# A nanobody against a RelE/ParE family toxin

A phenylalanine on one of the target's helices sits at the middle of this site, with a strand edge on one side and a patch of leucines and valine on the other. The target is a type II toxin-antitoxin system RelE/ParE family toxin from Actinomycetes, possibly one domain of it. All structures and binding outcomes here are computed, and none is measured.

Target: MRDYQTVLTAAALRSLRSVPPRVAEPLVAFIFGSLADAPRRRGKPLQRELEGRWSARRGDYRIVYRLDEDTKTMCLLKIDHRADMYRPR

Starting nanobody: QVQLVETGGGLVQPGGSLRLSCTASGFTSPYFVRTWYRQAPGKQRELVAVISSEGDFINYTDSVRGRFTISRDNTKNMVYLQMNSLKPEDTAVYYCNVAGSKSWGQGTQVTVSS

Folding the sequences together gives this model.
Amino acid sequence: MRDYQTVLTAAALRSLRSVPPRVAEPLVAFIFGSLADAPRRRGKPLQRELEGRWSARRGDYRIVYRLDEDTKTMCLLKIDHRADMYRPR
Amino acid sequence: QVQLVETGGGLVQPGGSLRLSCTASGFTSPYFVRTWYRQAPGKQRELVAVISSEGDFINYTDSVRGRFTISRDNTKNMVYLQMNSLKPEDTAVYYCNVAGSKSWGQGTQVTVSS
Repeated sequence: MRDYQTVLTAAALRSLRSVPPRVAEPLVAFIFGSLADAPRRRGKPLQRELEGRWSARRGDYRIVYRLDEDTKTMCLLKIDHRADMYRPR
Repeated sequence: QVQLVETGGGLVQPGGSLRLSCTASGFTSPYFVRTWYRQAPGKQRELVAVISSEGDFINYTDSVRGRFTISRDNTKNMVYLQMNSLKPEDTAVYYCNVAGSKSWGQGTQVTVSS
């Protein structure tokens, strides 16, 4: 049984705060509900330099996270909007 | 494993208020995202409110926005849900949790009846 408790990085927190209000509720319900309940089933592992990280999609948003088996933690790393994925930092 | 105890439920008239409390024991962390859910008879459990570790991100389901307030006291490992302007459709068993945990408490019944 894998019971992962959810934490946020500063980057993930900033991403969530920038989400428009009308889309925030369903996105939050997905992230902290369905995704948190089954992060391996609801997402897919990333490859190459991102190996060890996972990605899930809800609407126009991609959630990147890491699963830590030692601490039983799903660590949200960032939430990207498709239009913002190519923006310079 | 986290153990959760919800208190503060009761019977209240429409327009009334209740304050729910959540104590947590076992493995907990100030970094864990905390949640409130509710489940009405015959319905699926639904997310009501979310609060980040520092309280600097908060979100609500639309049906309670402006009426309910989630808060936390990390020094006491407590999470609260202040419920104002209660409506019959708020009638449900309310559960607190740490986001991602599958260990649920017994919940606390809230009944809003005219």

Numbering runs sequentially along each chain. The central phenylalanine is target F32, distinct from the binder's own F32. Binder V33 and A99 pack on it and form backbone hydrogen bonds with target T6. Every mutation is in the binder, and each variant is compared with the reference, the best design so far.

## CDR3 and the strand edge

G100→L replaces a glycine that only grazes target D3, Y4, T6, F32 and A36. Given this mutation, the binder will likely bind far worse. No reliable pose emerges, and the starting design remains the reference. The loop may have no room for leucine, or may need a backbone shape that glycine adopts more easily.

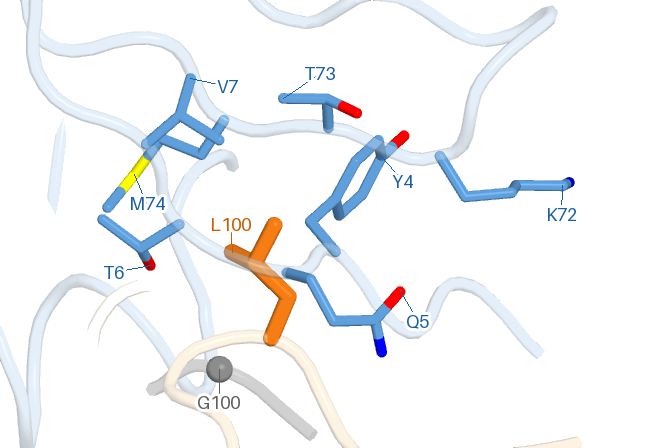
G100→L overlaid on the reference pose near target Y4, Q5 and T6, with the old side chain gray, the new one orange and target residues blue. Dashes in these pictures mark polar contacts in a single prediction; the text follows the consensus of the predictions, so the two can differ.

## CDR1, CDR2 and the helical face

F27→I and D56→N come together. Binder F27 has no stable contact, while D56 hydrogen-bonds through its backbone to target R17. Versus the reference, the pair is predicted to bind about equally well, and it is not kept. I27 also makes no stable contact, and N56 retains the bond, which plausibly needs no particular side chain.

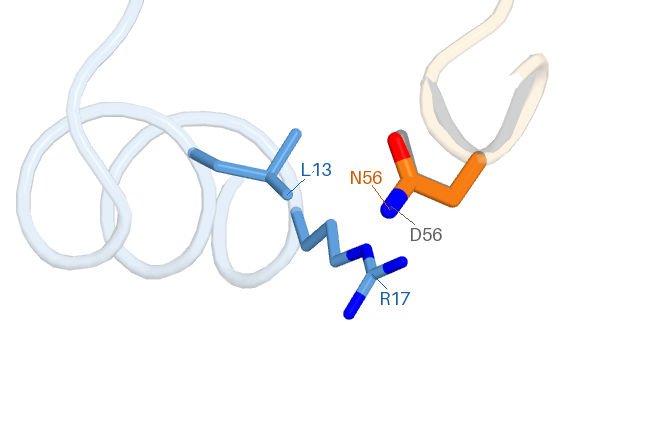
D56→N beside target L13 and R17.

F57→V shrinks a CDR2 ring that rests on target L13, L16 and V28. The mutation appears detrimental to predicted binding and is dropped. The variant has no dependable pose. Valine is hydrophobic too, but probably too short to span these three residues.

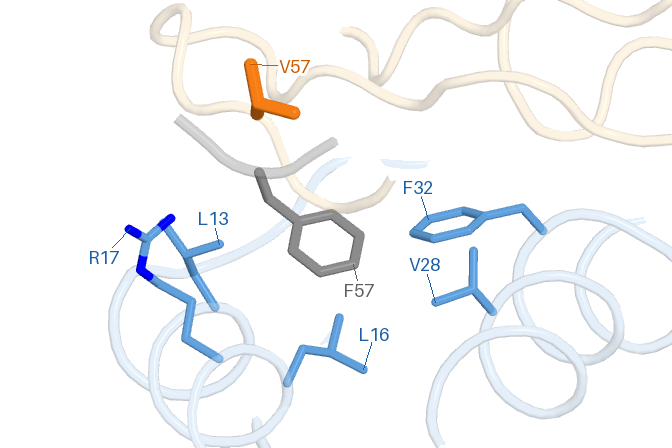
F57→V among target L13, L16, R17, V28 and F32.

N59→D puts a charge on a residue lying against target V28. With it, the binder is expected to bind far worse, so asparagine stays. The model cannot place this variant with confidence. Aspartate is nearly the same shape, which suggests that the trouble is negative charge beside a hydrophobic surface and the acidic target E25.

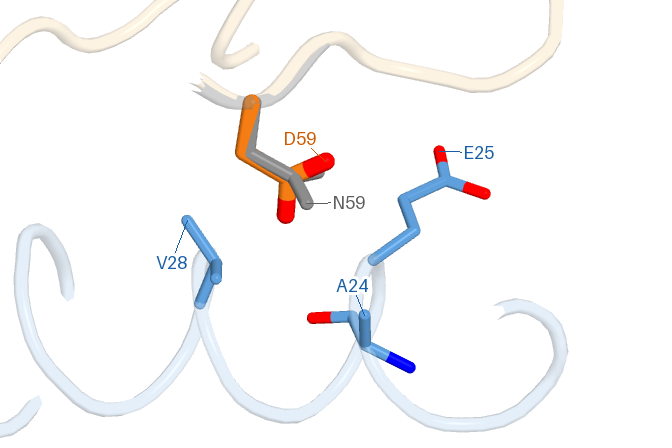
N59→D overlaid on the reference pose near target A24, E25 and V28.

## CDR3 and the N-terminal segment

K102→E reverses the charge of a lysine that packs on target D3 and D37, hydrogen-bonds to the backbones of R2 and D37, and bonds to D3 through its own backbone. Against the reference, predicted binding is far weaker, and the mutation is discarded. No convincing pose forms, probably because both target aspartates repel glutamate.

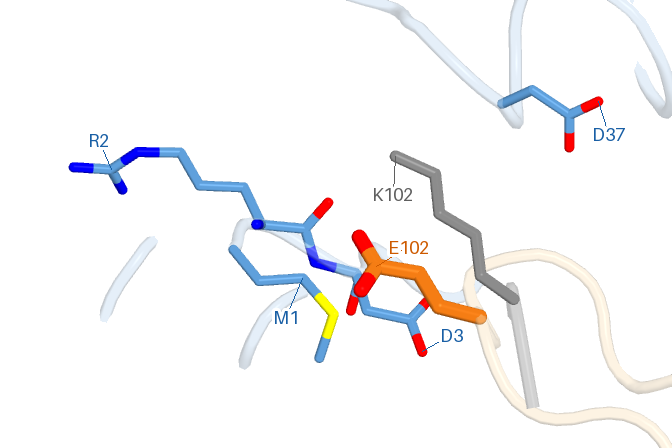
K102→E overlaid on the reference pose near target R2, D3 and D37.

S101→V changes a serine that brushes target D3, Y4 and Q5. It appears beneficial to modelled binding, and this variant becomes the reference. V101 packs on Q5. Valine offers more nonpolar surface, and its branched side chain favors an extended backbone, which may suit a loop running alongside a strand.

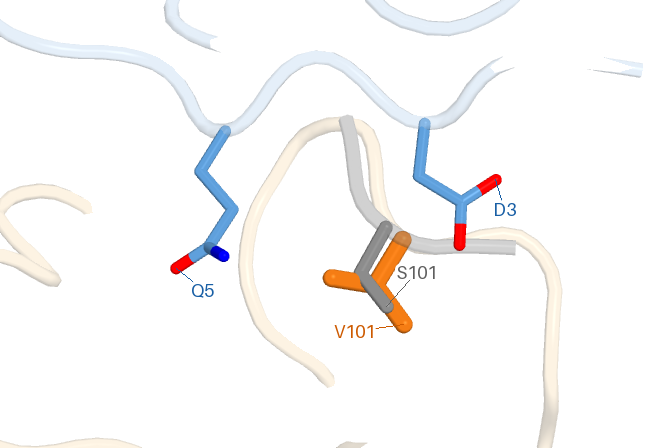
S101→V beside target D3 and Q5.

## The two sides of the site, from CDR1 to CDR2

Y31→I replaces a CDR1 tyrosine that packs on target V7 in the starting model but has no steady contact in the current reference. With isoleucine, the binder will likely bind better, and the mutation is carried forward. I31 has no steady contact in this model either, so the contacts do not explain the gain.

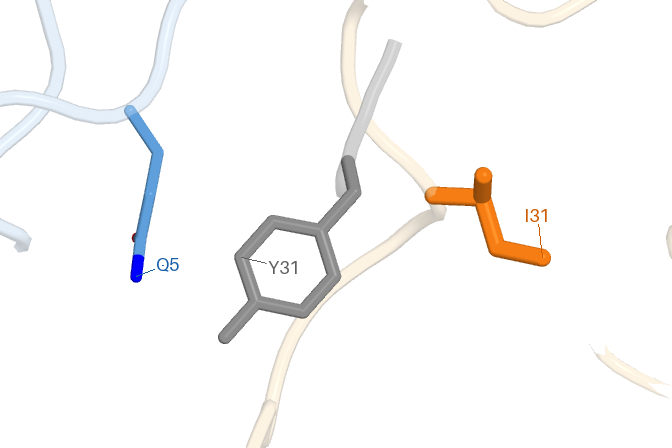
Y31→I near target Q5.

F57→Q puts a polar side chain in place of the ring covering target L13, L16 and V28. Versus the reference, it is computed to bind far worse and is set aside. No trustworthy pose results. Taken with the valine variant, this suggests that the patch needs both bulk and hydrophobicity.

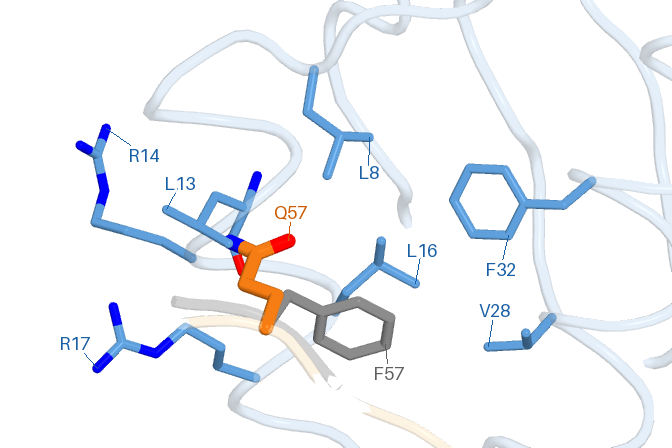
F57→Q overlaid on the reference pose near target L13, L16 and V28.

F32→S and N59→L are made together. Binder F32 packs on target Q5 and V7, while N59 packs on V28 and, in this reference, hydrogen-bonds to the P21 backbone. The pair appears favorable for predicted binding and becomes the new reference.

L59 gives up the hydrogen bond but lies across target A24, E25 and V28. S32 only skims Q5, T6 and V7, while the backbones of binder F27 and S29 gain hydrogen bonds to Q5. Binder L47 loses target V28, and K102 loses M1 and R2. Removing the ring may let CDR1 settle closer, and leucine may suit the helix, but neither mutation can be credited alone.

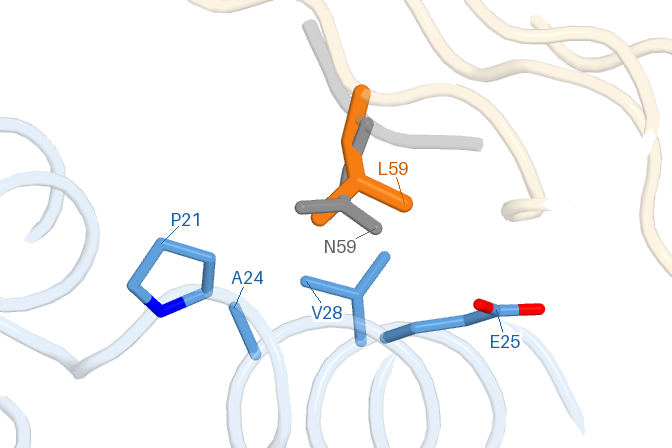
N59→L beside target P21, A24, E25 and V28.

## Around target F32 and the strand

A99→G removes a methyl group from a residue that packs on target F32 and makes two backbone hydrogen bonds with T6. With glycine here, the binder will likely bind far worse, so alanine is retained. G99 keeps one bond and loses the F32 contact. Elsewhere, binder T35 gains target F32, and L59 and R65 reach P21, while L47, V50 and D56 lose A29, V28 and L13 respectively. The methyl probably both fills space and steadies the backbone pairing.

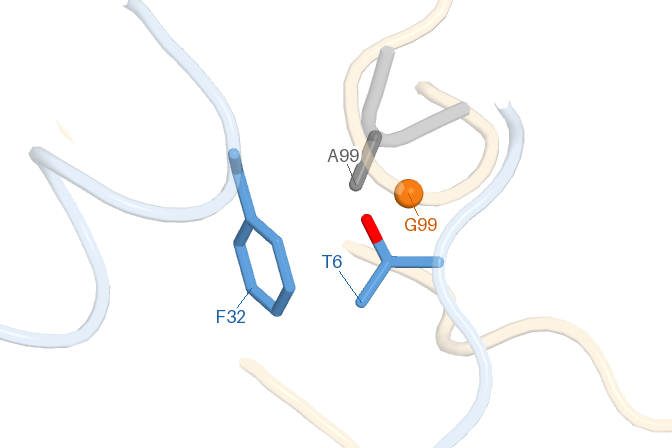
A99→G beside target T6 and F32.

K102→F replaces the lysine, which now forms a salt bridge with target D3 as well as its bond to the D37 backbone. Relative to the reference, modelled binding is far weaker, and lysine stays. F102 keeps the backbone bond to D3 and packs on D3, G33 and D37, but both side-chain polar interactions disappear. Binder V50 and D56 also lose target V28 and L13. As with glutamate, the missing positive amine is the likely cause.

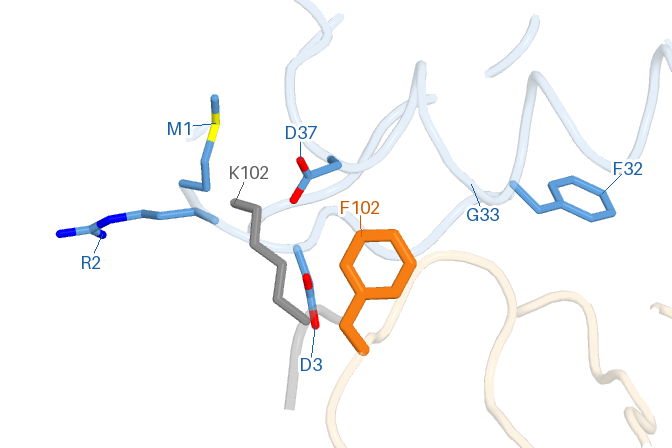
K102→F among target D3, F32, G33 and D37.

T28→N and G100→H alter two lightly engaged residues. Binder T28 grazes target Q5, and G100 skims D3, Y4, T6, F32, A36 and D37. The combination appears strongly detrimental to predicted binding and is not kept. No credible pose is found. Crowding at position 100 would fit the leucine result, though N28 may contribute.

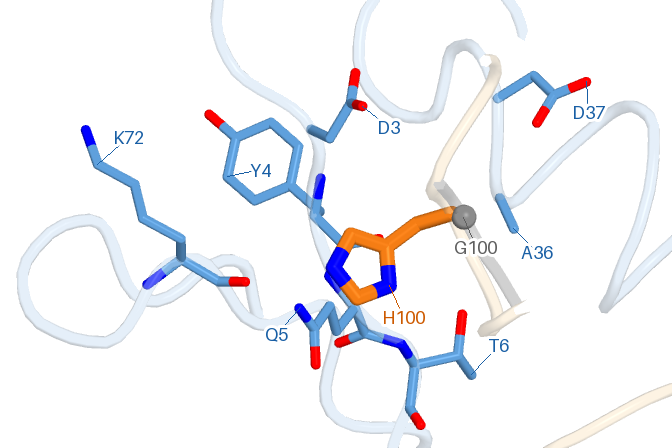
G100→H overlaid on the reference pose near target Y4, T6, A36 and D37.

S32→N and A99→L enlarge the serine skimming target Q5, T6 and V7 and the alanine that meets T6 and F32. Given both, the binder is expected to bind far worse, and the reference stands. The pose is unresolved. Leucine may push the paired backbones apart, but its effect cannot be separated from that of N32.

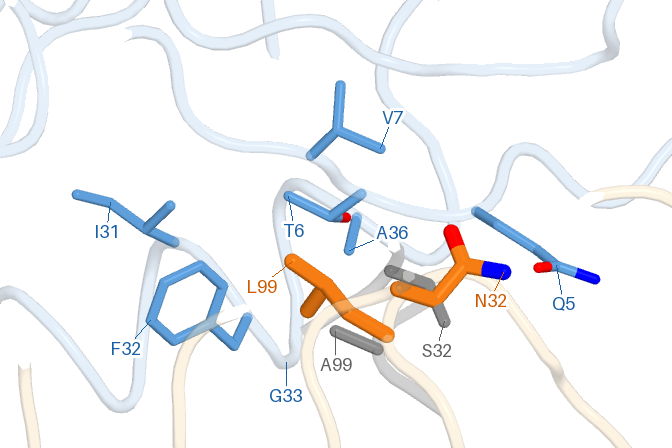
A99→L and S32→N overlaid on the reference pose near target Q5, T6, V7 and F32.

## CDR2 over target V28

L59→T shortens the side chain lying across target A24, E25 and V28. Versus the reference, it is predicted to bind about as well, and leucine is kept. T59 packs only on V28, which binder L47 regains and V50 and F57 lose. Leucine's wider reach therefore seems dispensable, and different neutral residues can serve here.

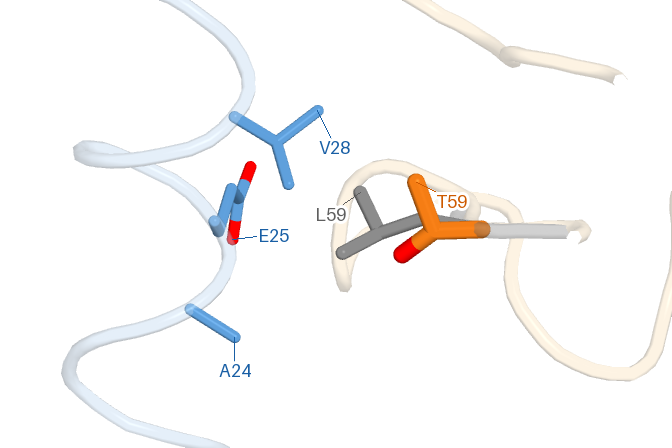
L59→T beside target A24, E25 and V28.

V50→I adds one carbon to a residue packed on target V28 and F32. It appears highly unfavorable for computed binding and is dropped. I50 touches the same two residues, so the contacts offer no explanation. The space may simply be too snug for isoleucine.

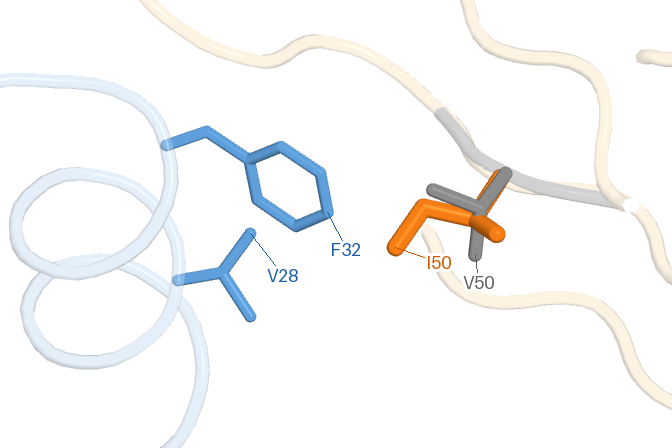
V50→I beside target V28 and F32, with the reference binder overlaid on the variant's pose.

## CDR3 between target T6 and D37

A99→W and K102→Y place aromatic rings at the alanine that meets target T6 and F32 and at the lysine that engages D3 and D37. With both, the binder will likely bind far worse, and neither is adopted. The model settles on no clear pose. Tryptophan probably crowds the strand and tyrosine lacks the positive charge, so either could be responsible.

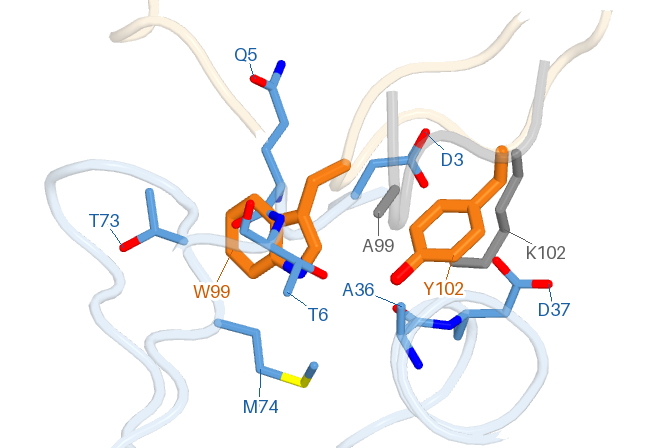
A99→W and K102→Y overlaid on the reference pose near target D3, T6, A36 and D37.

## The assembled interface

The best design carries S101→V, Y31→I, F32→S and N59→L. It is predicted to bind far better than the start, with a confidently modelled interface in which binder I31 does pack on target V7.

Final nanobody: QVQLVETGGGLVQPGGSLRLSCTASGFTSPISVRTWYRQAPGKQRELVAVISSEGDFILYTDSVRGRFTISRDNTKNMVYLQMNSLKPEDTAVYYCNVAGVKSWGQGTQVTVSS

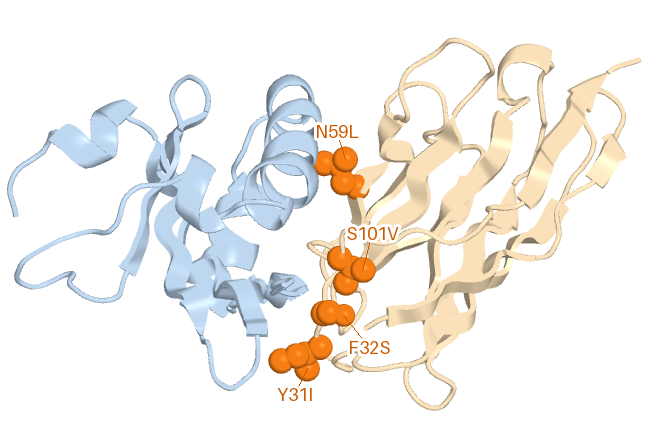
The final complex, with the target pale blue, the binder pale orange and side chains that differ from the start as orange spheres.

## What this target wants

The predictions favor backbone pairing with target T6 through binder V33 and A99, with compact side chains around target F32: alanine at 99, valine at 50 and glycine next door at 100. Along the strand, they favor V101 on target Q5 and I31 near V7. S32, adopted together with L59, accompanies new CDR1 backbone bonds to Q5.

On the helical face, they favor a large hydrophobic ring at binder 57 over target L13, L16 and V28, and a neutral residue such as leucine or threonine at 59. Binder T61 and D62 hydrogen-bond to target E25, though neither is varied. At the opposite end, target D3 and D37 are best met by lysine at 102.

The models argue against negative charge at binder 59 or 102, an aromatic replacement for that lysine, a small or polar residue at 57, glycine at 99, and added bulk at 50, 100 and probably 99.